# Antibody variants against a DUF2188 domain-containing protein

This site on a DUF2188 domain-containing protein from Solirubrobacterales poses a mixed chemical problem. Hydrophobic side chains lie among acids, histidines and exposed backbone, spread over strand, loop and helix. A binder has to cover the nonpolar surface without leaving the polar groups beside it buried and unpaired.

Target sequence: MSAREAKMGQPMYDVIFIDSQGDETPLAQHVSDRDDAAAVAKHEAAERGVGRMVLPGSSKLPNCVCVVPVVSEAA

Starting antibody Fv: VH: QVQLVQSGAEVKKPGASVKVSCKAFGYTFTGYFIHWVRQAPGQGLEWVGWILFNNGETSYAQKFQGRVTMTRDTSISTAYMELSRLRSDDTAVYYCARVDESSVQEFASWGQGTMVTVSS VL: DIQMTQSPSSVSASVGDRVTIACQASQYVVSFLNWYQQRPGKAPQLLIYKASNLQSGVPSRFSGSGSGTDFTLTINSLQPEDFATYYCQQGLMYPSTFGGGTKLEIK

This is the structural model for those sequences.
């Protein structure tokens, strides 16, 4: 079974910017490759002069670009 | 290999609704996004939205919010797009498309298109 | 929304020619840029995904390059079946957005 055939049920990632007020702006949506999501986050954090986080948990910090896991699941 | 077969052409009057179907054939039923993309005559491609086939979650382009409803029937591997309060500028070919990877907007499989004509 | 600008809008070329089509995103899309071919009366078909990866079954005379905001589709040694309209599309954010298309016509 190839990686493409096994893709369903794999984690996906969003990348979001959280401003000083805690408002979220999406920067990337449903990215399957964590390294691709991290690349988006690196670029966007650098452009904005802010930190970045890859979140295994749920803590979100203001003035940060965050890589957030999105779990694809069957209903 | 995935085949997407769409319902036939429709002619509608302004103010009516249209419901287009997209039936999937093959072994790619579970866990995939079905996207809808339209193309007005002589014009480019415009994304309408997606439905996640296994749970019915949807996302619509802002332009269509409030006028479009996407649904699916998992028992017959069919997705639907309904567009209401039709206007003449809704005249277009409506395509369904599926990704090979659920996490990326790479439209690898397309239906043949459904022409929807809205005329007085 | 991310706007996609394609150039040129049309090009006339001969069989055997090399053709280059440009696409510019209004903001950084990393390499989430796809290319499609659409023949008259047909649905689009995916040619290139993630800027440079050839879709299965697509001839090697097609290639894609670029990252960030500036991307290029190149067709080497143009064949009769390549006369079609080509679209770029960003796949990073919703709404998914397409370039305005480039119509490739036989000279």
């Amino acid at each position: 079974m190839s990686a493409r055939e096994a893709k369903m049920g794999q984690p996906m990632y969003d990348v979001i910017f959280i401003d000083s007020q805690g408002d979220e702006t999406p920067l990337a949506q449903h990215v399957s490759d964590r390294d691709d999501a991290a690349a988006v986050a690196k670029h966007e954090a650098a452009e904005r002069g802010v930190g970045r986080m890859v979140l295994p948990g749920s803590s979100k910090l203001p003035n940060c670009v965050c890589v957030v896991p999105v779990v694809s699941e069957a209903a | 290999q995935v085949q997407l077969v769409q319902s036939g052409a429709e002619v509608k009057k302004p103010g009516a609704s249209v419901k287009v179907s997209c039936k999937a054939f093959g072994y790619t039923f579970t866990g995939y996004f079905i996207h809808w993309v339209r193309q007005a005559p002589g014009q480019g491609l415009e994304w309408v939205g997606w439905i996640l086939f296994n749970n019915g979650e949807t996302s619509y382009a802002q332009k269509f919010q409030g006028r479009v409803t996407m649904t699916r029937d998992t028992s017959i591997s069919t997705a639907y797009m309904e567009l209401s309060r039709l206007r003449s500028d809704d005249t277009a070919v409506y395509y369904c498309a599926r990704v090979d990877e659920s996490s990326v907007q790479e439209f690898a499989s397309w239906g043949q298109g459904t022409m929807v004509t809205v005329s007085s | 929304d991310i706007q996609m600008t394609q150039s040129p809008s049309s090009v006339s070329a001969s069989v055997g020619d090399r053709v280059t089509i440009a696409c510019q995103a209004s903001q950084y899309v990393v390499s989430f840029l796809n290319w499609y071919q659409q023949r008259p009366g047909k649905a689009p078909q995916l040619l290139i995904y993630k800027a440079s990866n050839l879709q299965s079954g697509v001839p090697s005379r097609f290639s894609g390059s670029g990252s960030g905001t500036d991307f290029t589709l190149t067709i080497n040694s143009l064949q009769p079946e390549d006369f079609a309209t080509y679209y770029c599309q960003q796949g990073l954010m919703y709404p998914s957005t397409f370039g305005g298309g480039t119509k490739l016509e036989i000279k």

Every structure and binding effect described here was computed, not measured. Binder residues carry H: (heavy) or L: (light), target residues have no prefix, and numbering is sequential along each chain. Each design was built on and compared with the incumbent, the best design up to that point.

## 1. L:Y28Q

The CDR-L1 swap L:Y28Q ranked lower than the start and was dropped. The tyrosine had rested against H43, whereas the glutamine variant could not be placed reliably. Losing an aromatic partner for the histidine ring is a plausible cause.

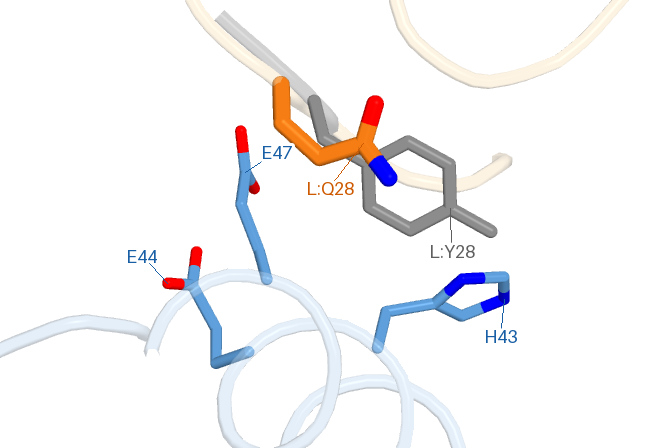
L:Y28Q near H43, E44 and E47, with the old side chain gray, the new one orange and target residues blue. In every panel, a dashed line is a polar contact in that particular model; some don't hold up in repeat predictions, and the text doesn't count them.

## 2. L:V30Y

L:V30Y, in CDR-L1, gave a large predicted gain and became the incumbent. Valine had reached only V40. Tyrosine kept that contact and extended along the helix to H43 and E44, packing against and hydrogen-bonding to both. A long ring tipped with a hydroxyl seems well suited to this partly nonpolar, partly polar surface.

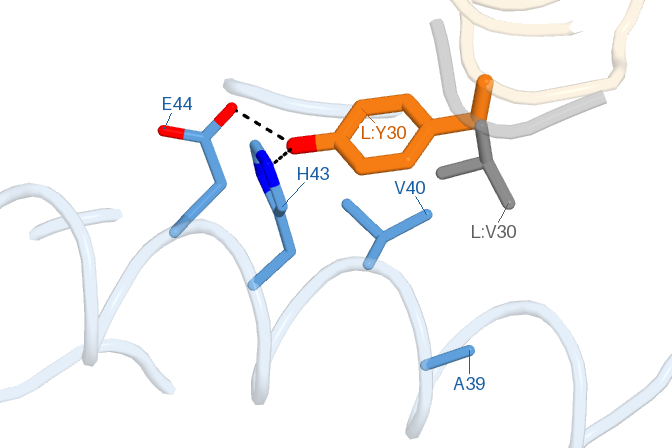
L:V30Y beside A39, V40, H43 and E44.

## 3. H:Y32F

With H:Y32F in CDR-H1, predicted binding was essentially unchanged, and the incumbent stayed. Tyrosine had lain against M8, while phenylalanine made no lasting target contact. The M8 contact apparently contributed little.

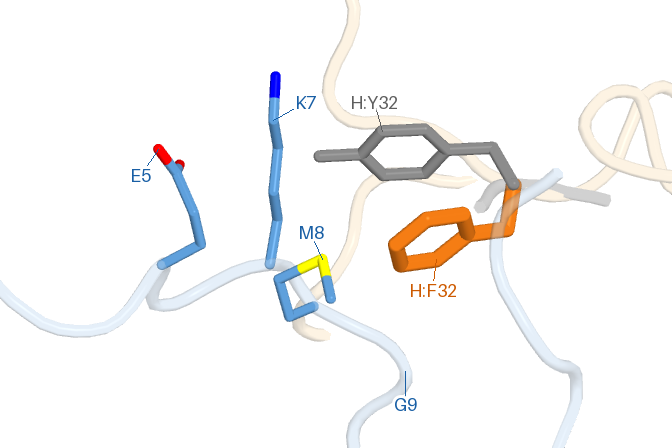
H:Y32F with E5, K7, M8 and G9.

## 4. L:M93F

The CDR-L3 swap L:M93F ranked far lower and was discarded. Methionine had fitted against strand residues P26 and L27, but phenylalanine left no dependable bound arrangement. A rigid ring may not fit where the flexible chain lay.

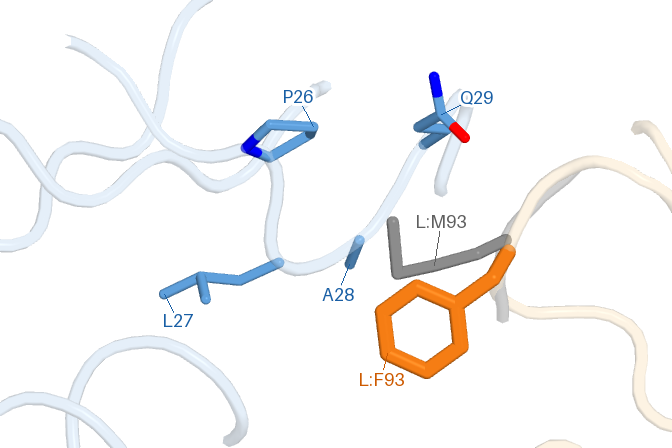
L:M93F laid onto the earlier design's pose, beside P26, L27, A28 and Q29.

## 5. H:N54S/H:S102G

H:N54S/H:S102G ranked about level with the incumbent, and neither swap was kept. In CDR-H2, a glancing contact with A75 gave way to one with E73. In CDR-H3, serine's backbone hydrogen bond to S32 was lost, and glycine only brushed that residue. The bond may have been dispensable, though the paired swaps could have masked each other.

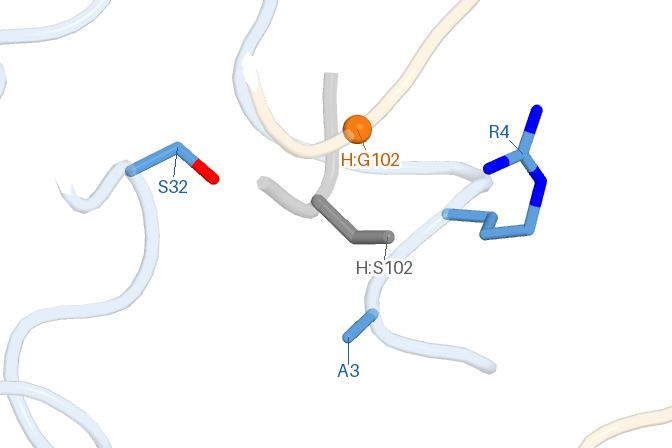
H:S102G near A3, R4 and S32.

## 6. H:E101W/L:Y94N

Predicted affinity for H:E101W/L:Y94N fell sharply, and the pair was rejected. The CDR-H3 glutamate had contacted K7. The CDR-L3 tyrosine had covered Q29 and H30, with a backbone hydrogen bond to Q29 and a further hydrogen bond to H30. Neither replacement could be positioned with confidence. Removing so well connected a tyrosine was probably costly, but the bulky tryptophan may also have been responsible.

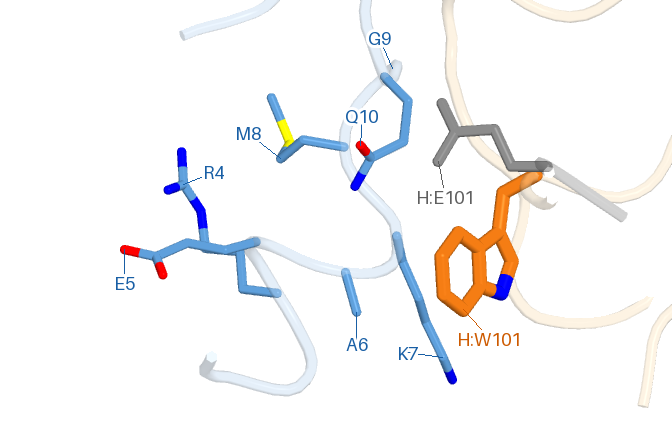
H:E101W alongside the target stretch from R4 to Q10.

## 7. H:S102H

H:S102H left predicted binding about the same and was not adopted. Histidine made the same backbone hydrogen bond from CDR-H3 to S32 as serine had, and its ring found no new partner, which may explain the tie.

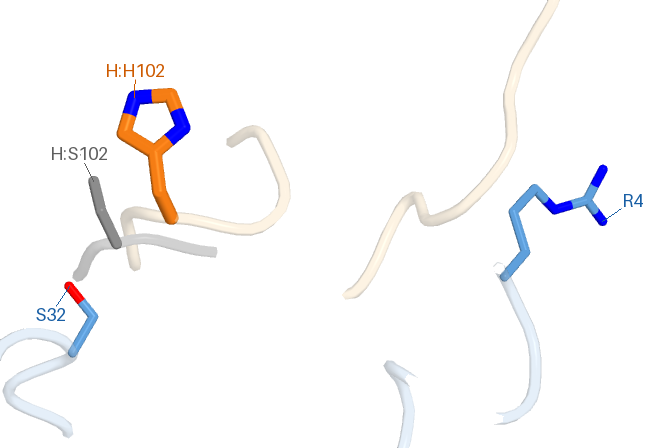
H:S102H with R4 and S32.

## 8. H:N54S

On its own, H:N54S made no appreciable difference to the ranking, so the incumbent stood. Asparagine had grazed A75, and serine grazed E73 and A74 instead. Elsewhere, H:E101 lost its contact with K7. Neither that contact nor this light touch on the target's tail appeared to matter much.

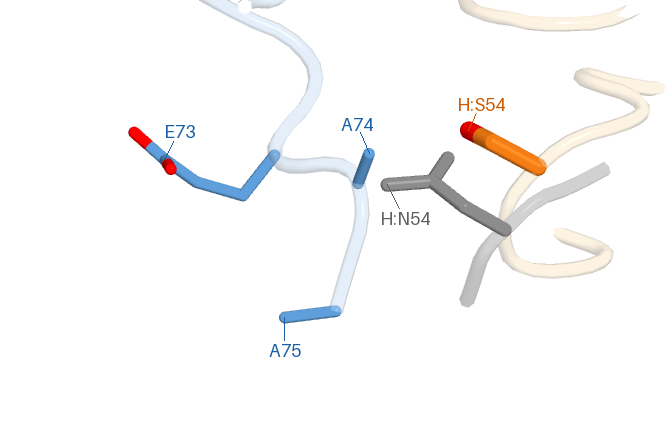
H:N54S near E73, A74 and A75.

## 9. H:E101L

H:E101L in CDR-H3 improved predicted binding and was carried forward with L:V30Y. Glutamate had leaned on K7, whereas leucine settled against the strand residue M12 as the binder shifted. H:F33 also contacted M12, so leucine probably helped by extending a hydrophobic cluster around the methionine.

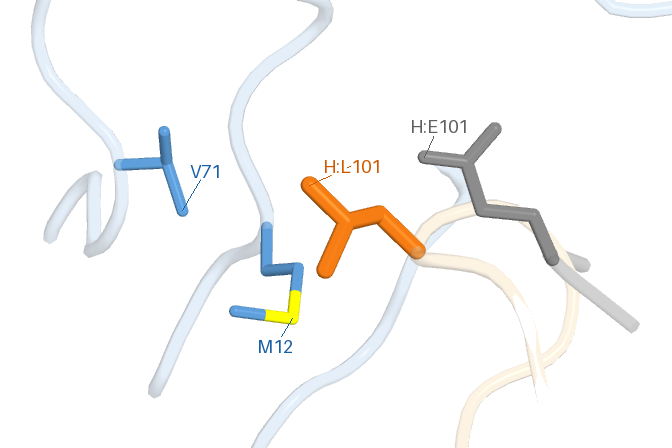
H:E101L with M12 and V71, the old binder laid onto the new pose.

## 10. L:F32Q

With L:F32Q in CDR-L1, the modelled interface deteriorated badly, and phenylalanine was retained. Its ring had covered V31 and V40. Glutamine gave up both for a hydrogen bond to D36, and the binder moved. The polar bond seemingly could not repay the lost burial of the valines.

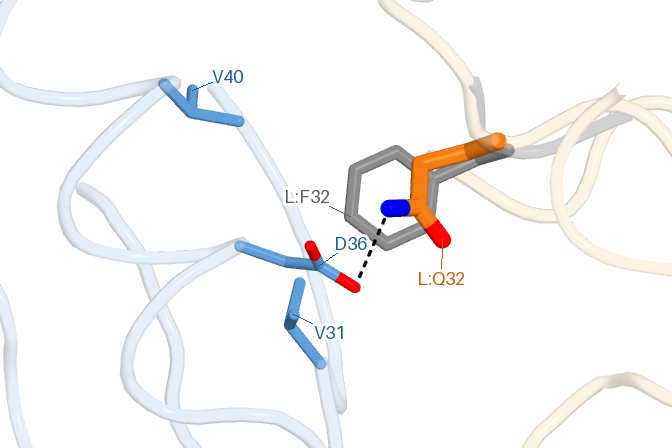
L:F32Q among V31, D36 and V40.

## 11. H:S102M/L:Y49L

H:S102M/L:Y49L produced a predicted loss and was set aside. Methionine kept the backbone bond to S32 and reached Q10, but the pose changed and H:V104 came away from M12. Neither L:Y49 nor its replacement, in the framework, held a steady target contact. Weaker cover of M12 could explain the loss, although the effects of the two swaps were not separated.

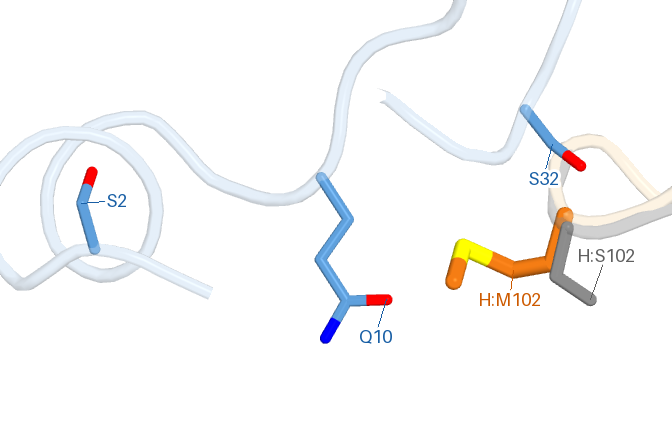
H:S102M with S2, Q10 and S32.

## 12. L:L92M

The CDR-L3 swap L:L92M ranked lower, leaving the incumbent in place. Both residues sat against A28 and formed a backbone-to-backbone hydrogen bond with Q29. The variant even added packing elsewhere, between H:L52 and S72 and between L:F32 and D36. The contacts did not explain this result.

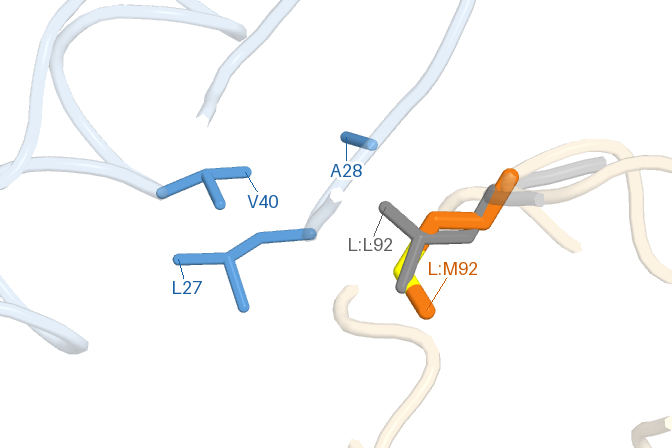
L:L92M beside L27, A28 and V40.

## 13. L:M93F

L:M93F, now on the incumbent carrying H:E101L, greatly reduced predicted binding and was again discarded. Methionine had spanned P26, L27 and A28, and the variant had no trustworthy placement. The repeat suggested a local problem that the heavy-chain change did not relieve.

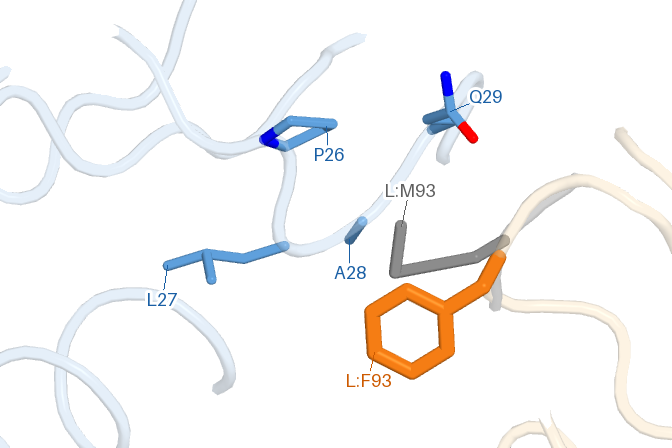
L:M93F overlaid on the earlier design's pose, with P26, L27, A28 and Q29.

## 14. H:S102R

After H:S102R, predicted affinity fell, so serine stayed. Arginine preserved the backbone bond to S32 and lay against R4, while the binder shifted and L:F32 gained contact with D36. Bringing two positive charges together may have been unfavorable. Alternatively, long side chains here may disturb the pose, since the methionine design had also moved.

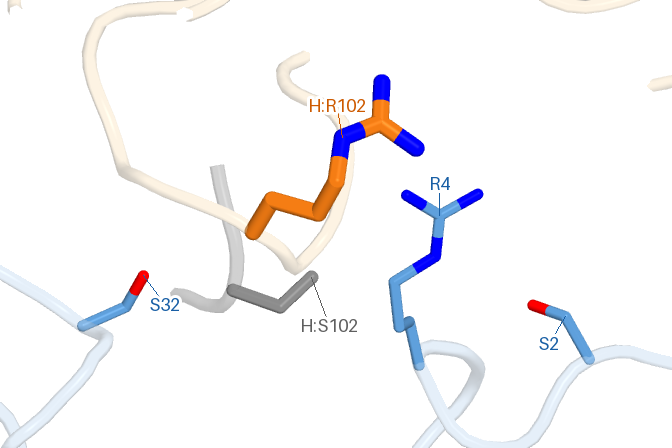
H:S102R near S2, R4 and S32.

## 15. H:V104P/L:M93L

H:V104P/L:M93L ranked higher and became the incumbent. In CDR-H3, proline kept valine's contacts with M12 and H30 and added S32, while neighboring H:Q105 gained a hydrogen bond to the Q29 backbone. In CDR-L3, leucine kept P26, L27 and A28 and added Q29. Proline may have stiffened its loop, and leucine may have fitted the strand more closely, but neither swap was tested alone.

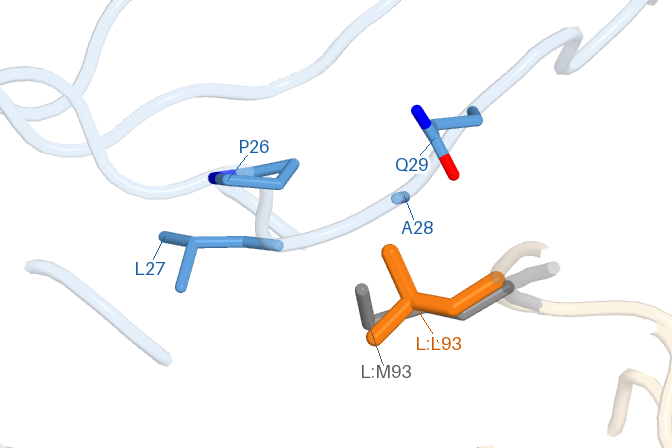
L:M93L with P26, L27, A28 and Q29.

## 16. L:L93F

L:L93F brought a large predicted loss, and leucine was kept. Phenylalanine still met L27, A28 and Q29 but lost P26. Together with both L:M93F designs, this suggested that hydrophobicity was not enough, and that the ring's shape suited the strand poorly.

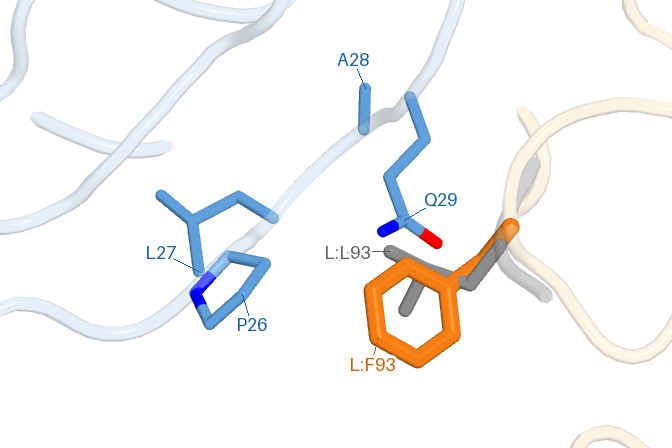
L:L93F beside P26, L27, A28 and Q29.

## The best design and what the predictions favor

Design 15 was the best overall. It carried H:E101L/H:V104P/L:V30Y/L:M93L, ranked far higher than the start and had a confidently predicted interface.

Final sequence: VH: QVQLVQSGAEVKKPGASVKVSCKAFGYTFTGYFIHWVRQAPGQGLEWVGWILFNNGETSYAQKFQGRVTMTRDTSISTAYMELSRLRSDDTAVYYCARVDLSSPQEFASWGQGTMVTVSS VL: DIQMTQSPSSVSASVGDRVTIACQASQYVYSFLNWYQQRPGKAPQLLIYKASNLQSGVPSRFSGSGSGTDFTLTINSLQPEDFATYYCQQGLLYPSTFGGGTKLEIK

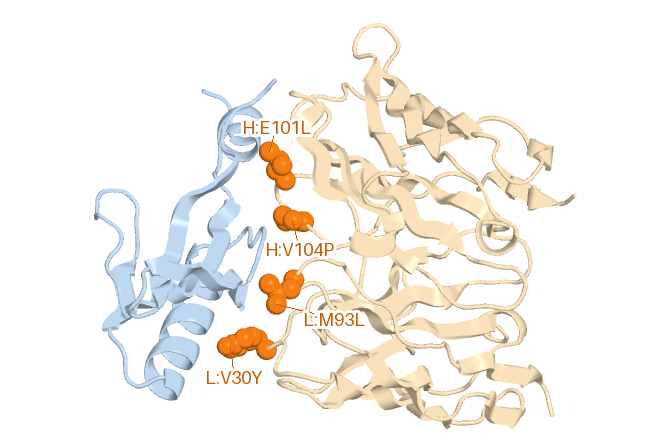
The whole final complex, with the target pale blue, the binder pale orange and side chains that differ from the start as orange spheres.

The predictions favor an aromatic CDR-L1 along the helix and adjoining loop: L:Y28 on H43, L:F32 over V31 and V40, and L:Y30 covering V40 while hydrogen-bonding to H43 and E44. Along the strand they favor aliphatic side chains, L:L92 and L:L93, followed by L:Y94 at Q29 and H30. Around M12 they favor nonpolar H:L101 and H:P104. The evidence for H:P104, for L:Y94 and for leucine over methionine at L:93 comes from paired swaps. H:F33 and H:W50 on H30, and the salt bridge from L:K50 to D36, were present at both start and finish but were never varied.

The predictions disfavor phenylalanine at L:93, glutamine at L:28 or L:32, methionine at L:92 and arginine at H:102. The conservative swaps at H:32 and H:54 were tolerated, as was histidine at H:102, but none offered a predicted gain.